The starting design was a nanobody modelled against a toxin from Micrococcales, which it met through CDR1 and CDR3. What is described here was calculated, structures and changes in binding alike, and none of it was measured. Numbering runs sequentially along each chain and follows no antibody scheme.

Target sequence: MSITWSSAAGKHGIARDEVIFAMSRAHLVVDPFGPRRAGRLRPPALYIGPSRSGTLEILAMHEPPRHIFVFHVMRLRHSTAAAVGYEGEGT

Starting design: QVQLQESGGGLVQAGDSLRLSCAASGRYFILYTVGWFRQAPGKEREFVAASGDDTYYADSVKGRFTISRNNAKNTVYLQMNSLKPEDTAVYYCVAIWEYYGLDPRDEDNVNYWGQGTQVTVSS

In silico complex, binder last:
Amino acid sequence: MSITWSSAAGKHGIARDEVIFAMSRAHLVVDPFGPRRAGRLRPPALYIGPSRSGTLEILAMHEPPRHIFVFHVMRLRHSTAAAVGYEGEGT
Amino acid sequence: QVQLQESGGGLVQAGDSLRLSCAASGRYFILYTVGWFRQAPGKEREFVAASGDDTYYADSVKGRFTISRNNAKNTVYLQMNSLKPEDTAVYYCVAIWEYYGLDPRDEDNVNYWGQGTQVTVSS
């Protein structure tokens, strides 16, 4: 499994090990979540998962074989939780 | 995933007002930047306005056009005041996924296009 990260994925100061943990322990995965981007094989997936920094929202693209591109990471926003019907915010 | 349908185009006189509507279908409307591009005959497509986390206007329409949005109705509006003959174009509704963090003024970043509505401003 290889993981690559956009520069934007680090914008909010969430450590990469926190992101990996949150994805592996996700409370919710929404796949697909949004349109396919030109040059990518699959649309993104949303992960909502726990971290020491609070509940995170994470967007990643799965690219076979065994590659993940993470391009959006931050603490879960109310707008994201509402859009996908997630009610466990802050737990 | 998103379908966009424009309405409200037509023929008006210079100085008149016109309101365009863009009705969106599909999931997660609130998570898109939605806006407008236009293309006049023989010209390249150009950005007009967009509404999302931020609001954007092309310099040529600032002060005359207002974009607004009703998320409950999945609809974006473009109020066009003080119309000029150079505003004559096909107006396209566009949607850009917010999570990509891309500049909505760049047509290459658009995920979905409407079919367009004609606006004609006679002198």

The binder's CDR1 residues Y28 and L31 lay between the target's loop residue F33 and a helix carrying A83 and V84. In CDR3, W97 covered the target's F33, G34 and P35, while Y99 and Y100 reached strand residues, including L59, M61, F71 and H72. The binder's Y32, N111 and Y112 gathered around target P35, and its L102 leaned on target R37. This design served as the initial running best.

The first design was D53Y+W97A. The binder's D53, in CDR2, had no lasting contact with the target, whereas W97 lay across target F33, G34 and P35. The pair was predicted to be severely damaging, and the complex could not be modelled reliably. Alanine cannot cover a stretch of loop as an indole ring does, which was a plausible cause, although the new tyrosine may also have contributed.

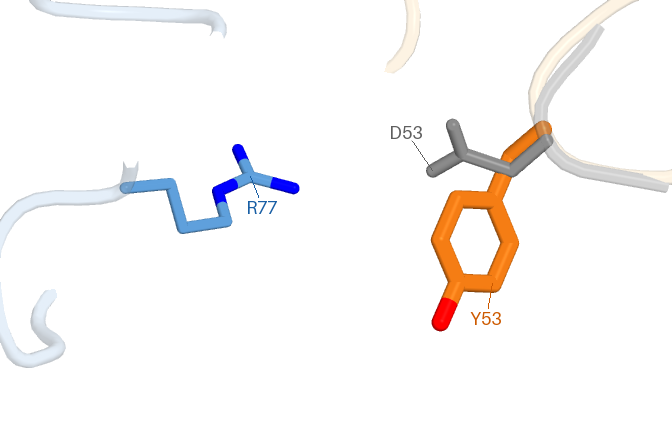
D53Y overlaid on the earlier design's pose with target R77, showing the old side chain in gray, the new one in orange and the target in blue. Dashes in these pictures mark polar contacts in a single prediction; only those that persist from model to model count as bonds in the text.

Y32F+D53N+W97K changed the CDR1 tyrosine beside target P35, the same CDR2 aspartate, and the tryptophan over the target loop. Predicted affinity fell steeply, and no trustworthy arrangement of the two chains emerged. Y32F and D53N were chemically modest, so suspicion fell mainly on the flexible, charged lysine put in place of a flat ring on a largely nonpolar surface.

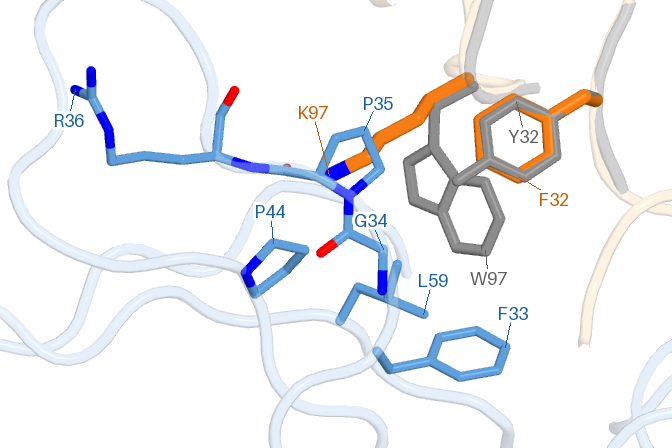
W97K and Y32F superimposed on the earlier pose, near target F33, G34, P35 and R36.

In Y99R+N111A, the binder's Y99 had rested against target F33, L59 and H72 and hydrogen-bonded to T80, while N111 had touched P35. These replacements were predicted to destabilize the complex greatly, leaving its geometry uncertain. Arginine may have been a poor match for a site that accommodated an aromatic ring, particularly with the target's own R77 nearby.

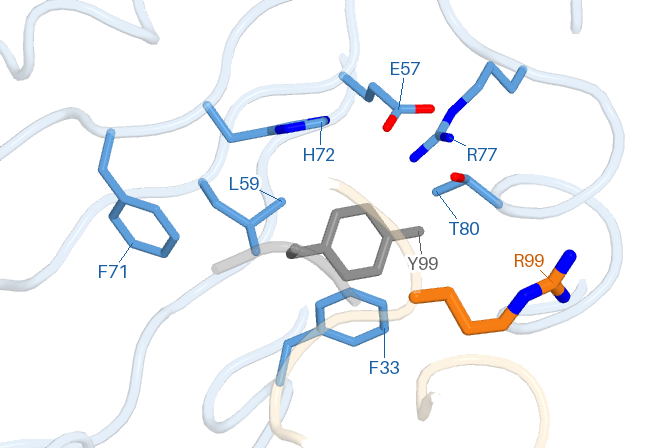
Y99R placed on the earlier pose, among target F33, L59, H72, R77 and T80.

Y28F+Y99V+L102T involved both binding loops. Y28 had contacted target F33, A83 and V84, Y99 had occupied the site by L59 and H72, and L102 had met R37. A large decrease in affinity was predicted, with no dependable binding mode. Valine is nonpolar but has neither the reach nor the hydroxyl of tyrosine, which may have mattered, though the three effects could not be separated.

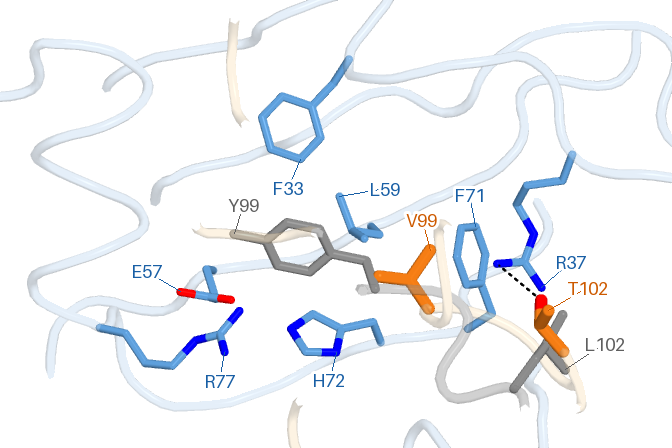
Y99V and L102T, with target F33, R37, L59 and H72.

Next came Y99D+N111K, again replacing the binder's hydrogen-bond partner for target T80 and its asparagine beside P35. Predicted affinity dropped sharply, and the model could not place the binder with confidence. A short carboxylate would be costly to bury against target F33 and L59, and a lysine at binder position 111 might have been repelled by the arginines following P35.

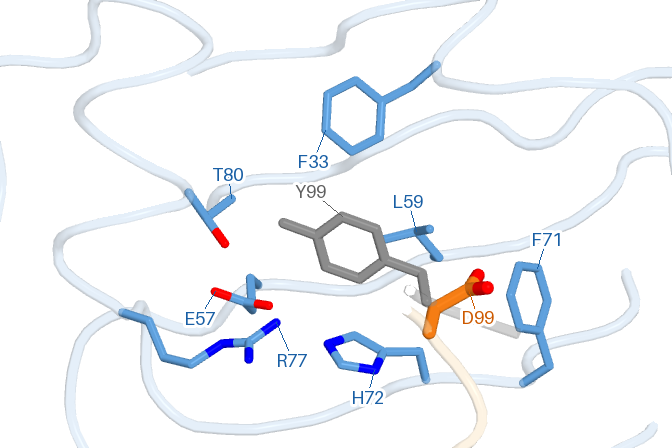
Y99D mapped onto the earlier pose, with target F33, L59, H72 and T80.

Y28D+W97A replaced two binder rings that shared target F33, with Y28 also reaching the helix and W97 extending to P35. The combination was predicted to be highly damaging and gave no reliable docked structure. It probably stripped too much nonpolar cover from F33, while also bringing a charge up to A83 and V84.

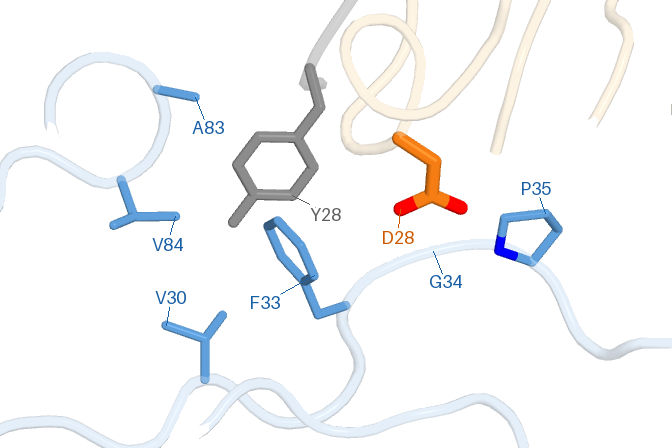
Y28D on the earlier design's pose, beside target F33, A83 and V84.

Y99I+Y100E+N111W altered the neighboring CDR3 tyrosines and the asparagine at target P35. The binder's Y100 had hydrogen-bonded to the backbone of target P35 and R37 and nestled against R37, P44, M61 and F71. The complex was predicted to be strongly destabilized, and its arrangement was unresolved. Glutamate might seem suited to R37, but much of the Y100 site was hydrophobic, and losing both rings probably outweighed any attraction. The bulky tryptophan was a further unknown.

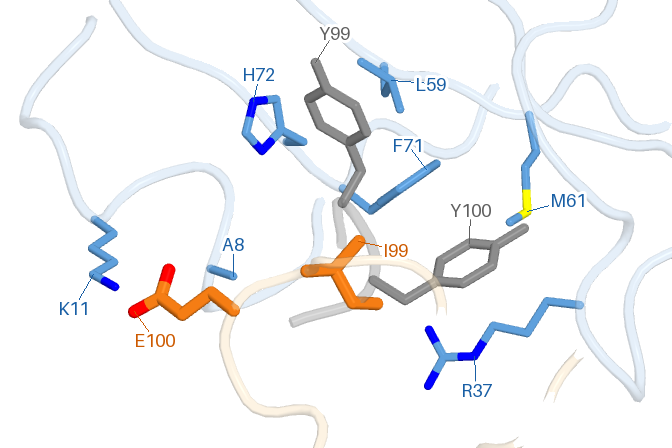
Y100E and Y99I laid over the earlier pose, with target R37, L59, M61, F71 and H72.

With Y28F+Y100D+N111D, the changes fell on the binder's contacts with the target helix, the hollow around P44, M61 and F71, and P35, respectively. Predicted affinity decreased greatly, and no convincing complex was obtained. Aspartate seemed too short and polar to fill the place of Y100 or reproduce its backbone hydrogen bonds, but this result gave no separate verdict on any replacement.

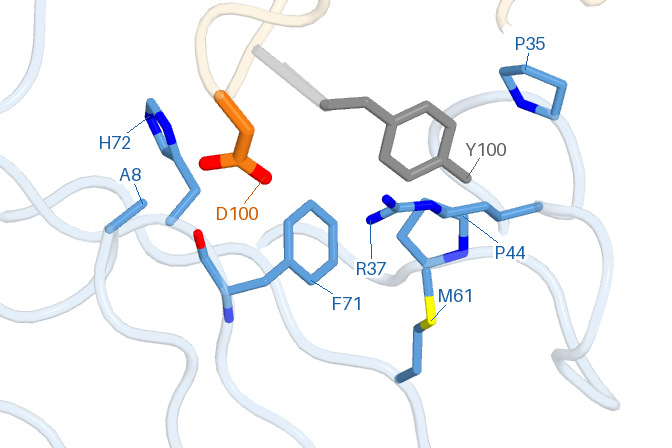
Y100D set into the earlier pose, near target P35, R37, P44, M61 and F71.

Y99I+Y112L exchanged two CDR3 tyrosines for aliphatic residues, the first having contacted target F33, L59, H72 and T80 and the second P35. This was predicted to be very damaging, and the binder's position was left in doubt. Hydrophobicity alone was apparently not enough, perhaps because branched side chains lack the flat faces that fit against phenylalanine, histidine and proline.

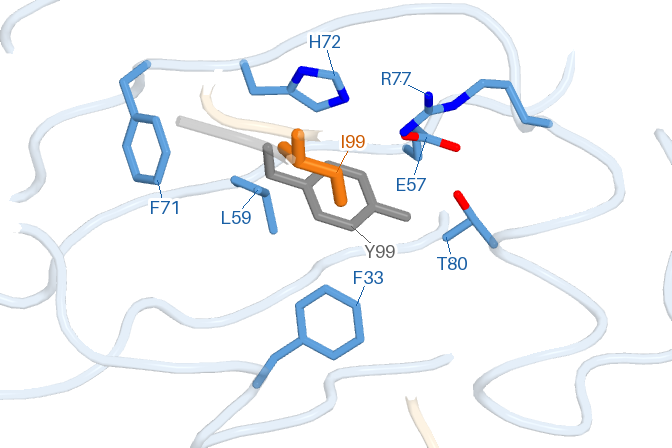
Y99I, with target F33, L59, H72 and T80.

Y28I+L31H+W97R changed three of the binder residues around target F33. Y28 and L31 had also touched A83, and W97 had continued along G34 and P35. Predicted affinity fell a long way, without a credible pose to inspect. A smaller side chain, a more polar one and a charged one had arrived together, and they probably broke up the hydrophobic cluster around F33.

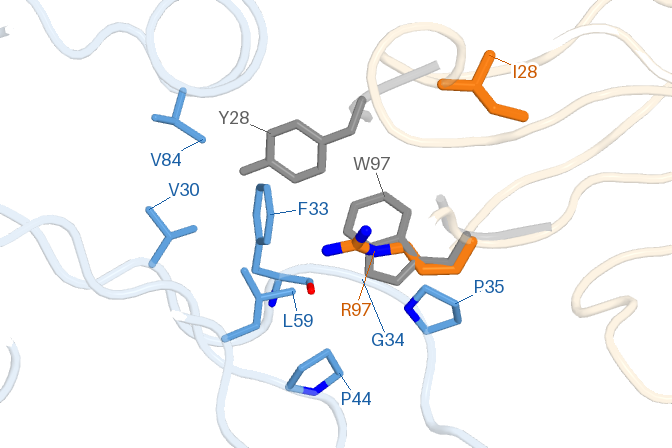
W97R and Y28I overlaid on the earlier pose, with target F33, G34, P35 and V84.

In Y28M+Y32L+N111I, nonpolar chains took the places of Y28, by target F33 and the helix, and of Y32 and N111, both by P35. The design was predicted to destabilize the complex severely, and no pose could be trusted. One reading was that CDR1 needed the shape of its aromatic rings, although isoleucine at 111 could also have disturbed CDR3.

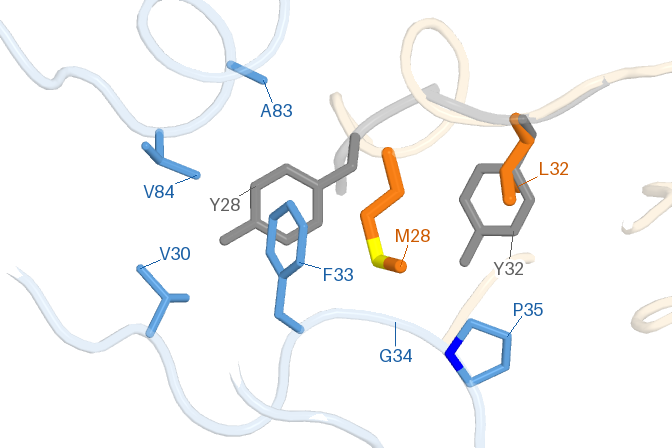
Y28M and Y32L superimposed on the earlier pose, with target F33, P35, A83 and V84.

L102G+N111D replaced the CDR3 leucine that leaned on target R37 and the asparagine that touched P35. Predicted affinity rose, and this design became the running best. G102 made no persistent contact, while D111 stayed against P35 and formed a salt bridge with R37. Elsewhere, the binder's E98 gained a salt bridge with target R77, Y100 gained contact with P35, and N109 formed a backbone hydrogen bond to R37.

The likely explanation was that the acid complemented R37 while glycine let the loop settle differently, though neither replacement was tested alone. N111D had also been part of Y28F+Y100D+N111D, so any benefit it offered could not make up for those other changes.

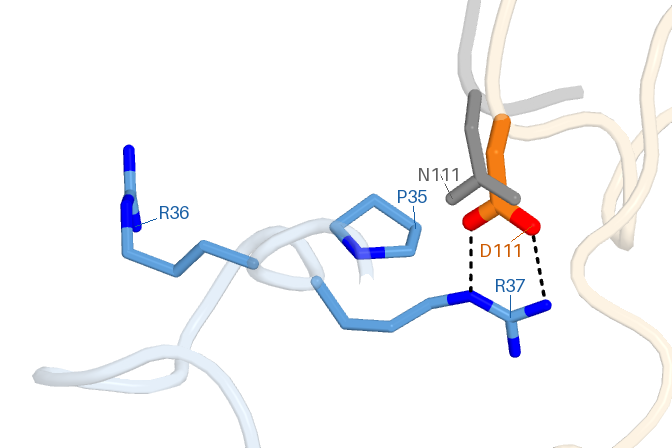
N111D, with target P35, R36 and R37.

On that new background, V34M+T55D+V110A changed one residue in each of CDR1, CDR2 and CDR3, none in sustained contact with the target. The set was predicted to be advantageous, and it joined L102G+N111D in the running best. The new side chains likewise stayed clear of the target, but the binder's W97 gained a hydrogen bond to the backbone of target F33. An indirect adjustment of the loops was possible, but the contacts did not reveal which replacement helped or how.

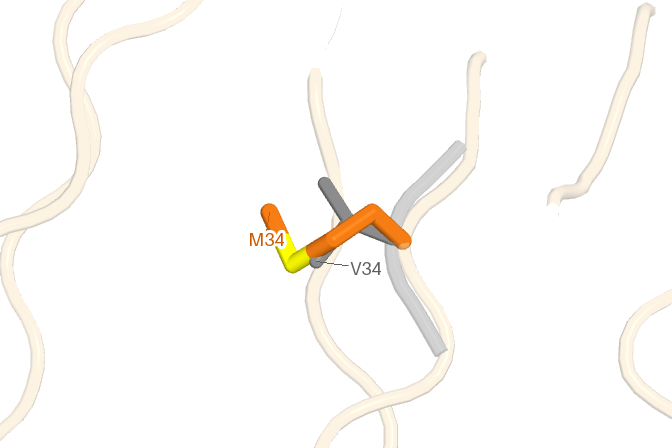
V34M, with no target residue near enough to be drawn.

E98D+Y99F made two conservative changes in CDR3, where E98 had paired with target R77 and Y99 had contacted F33, L59 and H72 and hydrogen-bonded to T80. Predicted affinity decreased, and the running best was retained. D98 lost the salt bridge, presumably because it was one methylene shorter. F99 kept the ring contacts but had no hydroxyl for T80. The penalty was milder than in the other designs that replaced Y99, consistent with the ring holding the pose while one or both polar links added to predicted affinity.

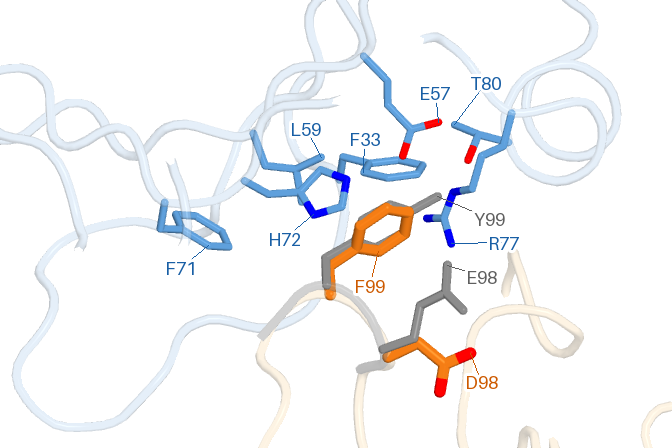
Y99F and E98D, with target F33, L59, H72, R77 and T80.

Y28F+L31V trimmed two CDR1 residues that both touched target F33 and A83, with Y28 also reaching V84. The pair was predicted to be strongly damaging. F28 preserved the tyrosine's contacts, but V31 only grazed F33 and A83. The binder's W97 lost its hydrogen bond to F33 and picked up contacts with target P44, L59 and F71. The shorter valine may have loosened CDR1 and let the interface shift, although a role for the Y28 hydroxyl could not be excluded.

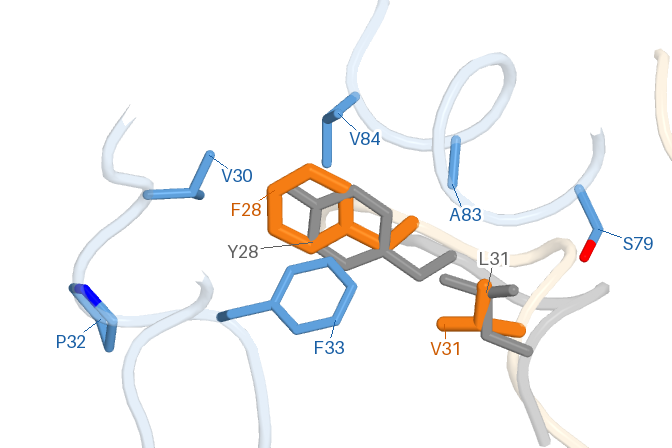
Y28F and L31V, with target F33, A83 and V84.

Y28F+W97L paired the same replacement at the helix-facing tyrosine with a change to the tryptophan that now both covered target F33 through P35 and bonded to the F33 backbone. A steep fall in affinity was predicted, and the binding mode became indeterminate. Since Y28F+L31V had still yielded a pose, leucine at 97 was the likelier reason for losing it, having neither the indole's breadth nor its hydrogen-bond donor.

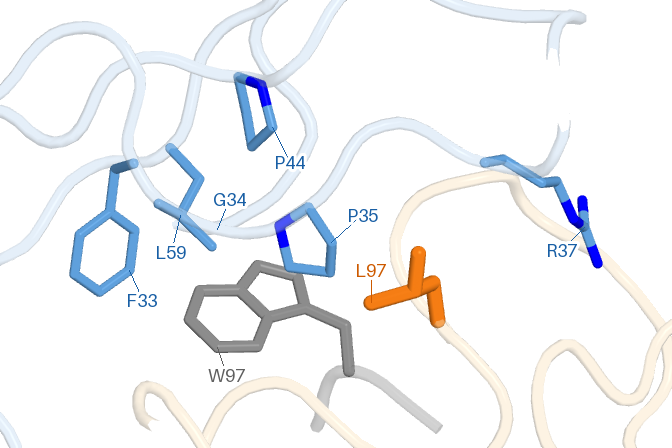
W97L, with target F33, G34, P35 and R37.

Y28T+N109D changed the CDR1 ring against target F33, A83 and V84 and the CDR3 residue with a backbone hydrogen bond to R37. It was predicted to destabilize the complex substantially. D109 kept that bond, whereas T28 only brushed F33 and A83 and no longer reached V84. The binder's I30 met target S79, and W97 gained contacts with P44 and L59 while losing its hydrogen bond to F33. As with Y28F+L31V, a smaller CDR1 side chain accompanied a rearrangement at W97, suggesting that the two loops supported each other and that the new contacts were poor compensation.

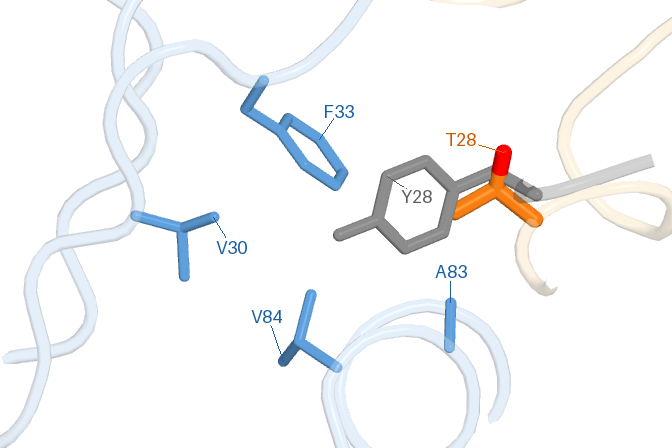
Y28T, with target V30, F33, A83 and V84.

Y32R+Y112K put positive charges in place of two binder tyrosines that flanked target P35. Predicted affinity decreased drastically, and the chains could not be docked with any certainty. The design probably suffered from losing aromatic faces against the proline, from bringing cations toward target R36 and R37, or from both.

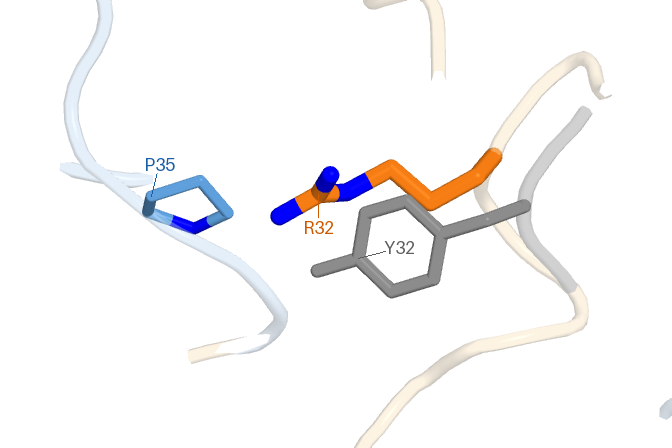
Y32R, with target P35.

The best design overall carried V34M+T55D+L102G+V110A+N111D. Its predicted affinity was far higher than that of the starting design, although the modelled interface was only moderately confident.

Final design: QVQLQESGGGLVQAGDSLRLSCAASGRYFILYTMGWFRQAPGKEREFVAASGDDDYYADSVKGRFTISRNNAKNTVYLQMNSLKPEDTAVYYCVAIWEYYGGDPRDEDNADYWGQGTQVTVSS

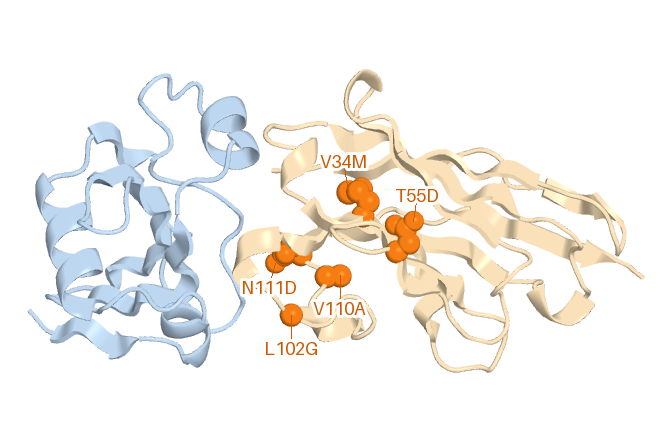
The whole final complex, with the target in pale blue, the binder in pale orange and the side chains that differ from the start as orange spheres.

Taken together, the predictions favored a binder that wrapped the target's loop from F33 to R37 in aromatic side chains and offered acids to the neighboring arginines. In CDR3, that meant a broad, hydrogen-bonding W97 along target F33 through P35, Y99 with its ring at L59 and H72 and its hydroxyl at T80, and Y100 against P44, M61 and F71 with a hydrogen bond to the P35 backbone. They also favored keeping the bulk of the binder's Y28 and L31 against target F33 and the helix, and the rings of Y32 and Y112 at P35.

Negative charge was favored around this core, with the binder's D111 at target R37 and a full-length E98 at R77, supported by the backbone bond from N109 to R37. Positions 34, 55, 102 and 110 accepted change without needing to touch the target. The predictions disfavored shrinking the core side chains, exchanging their rings for aliphatic or charged groups, and adding positive charge near the target's arginines. Because every design combined replacements, these preferences rested on recurring patterns, and no single residue's contribution was isolated.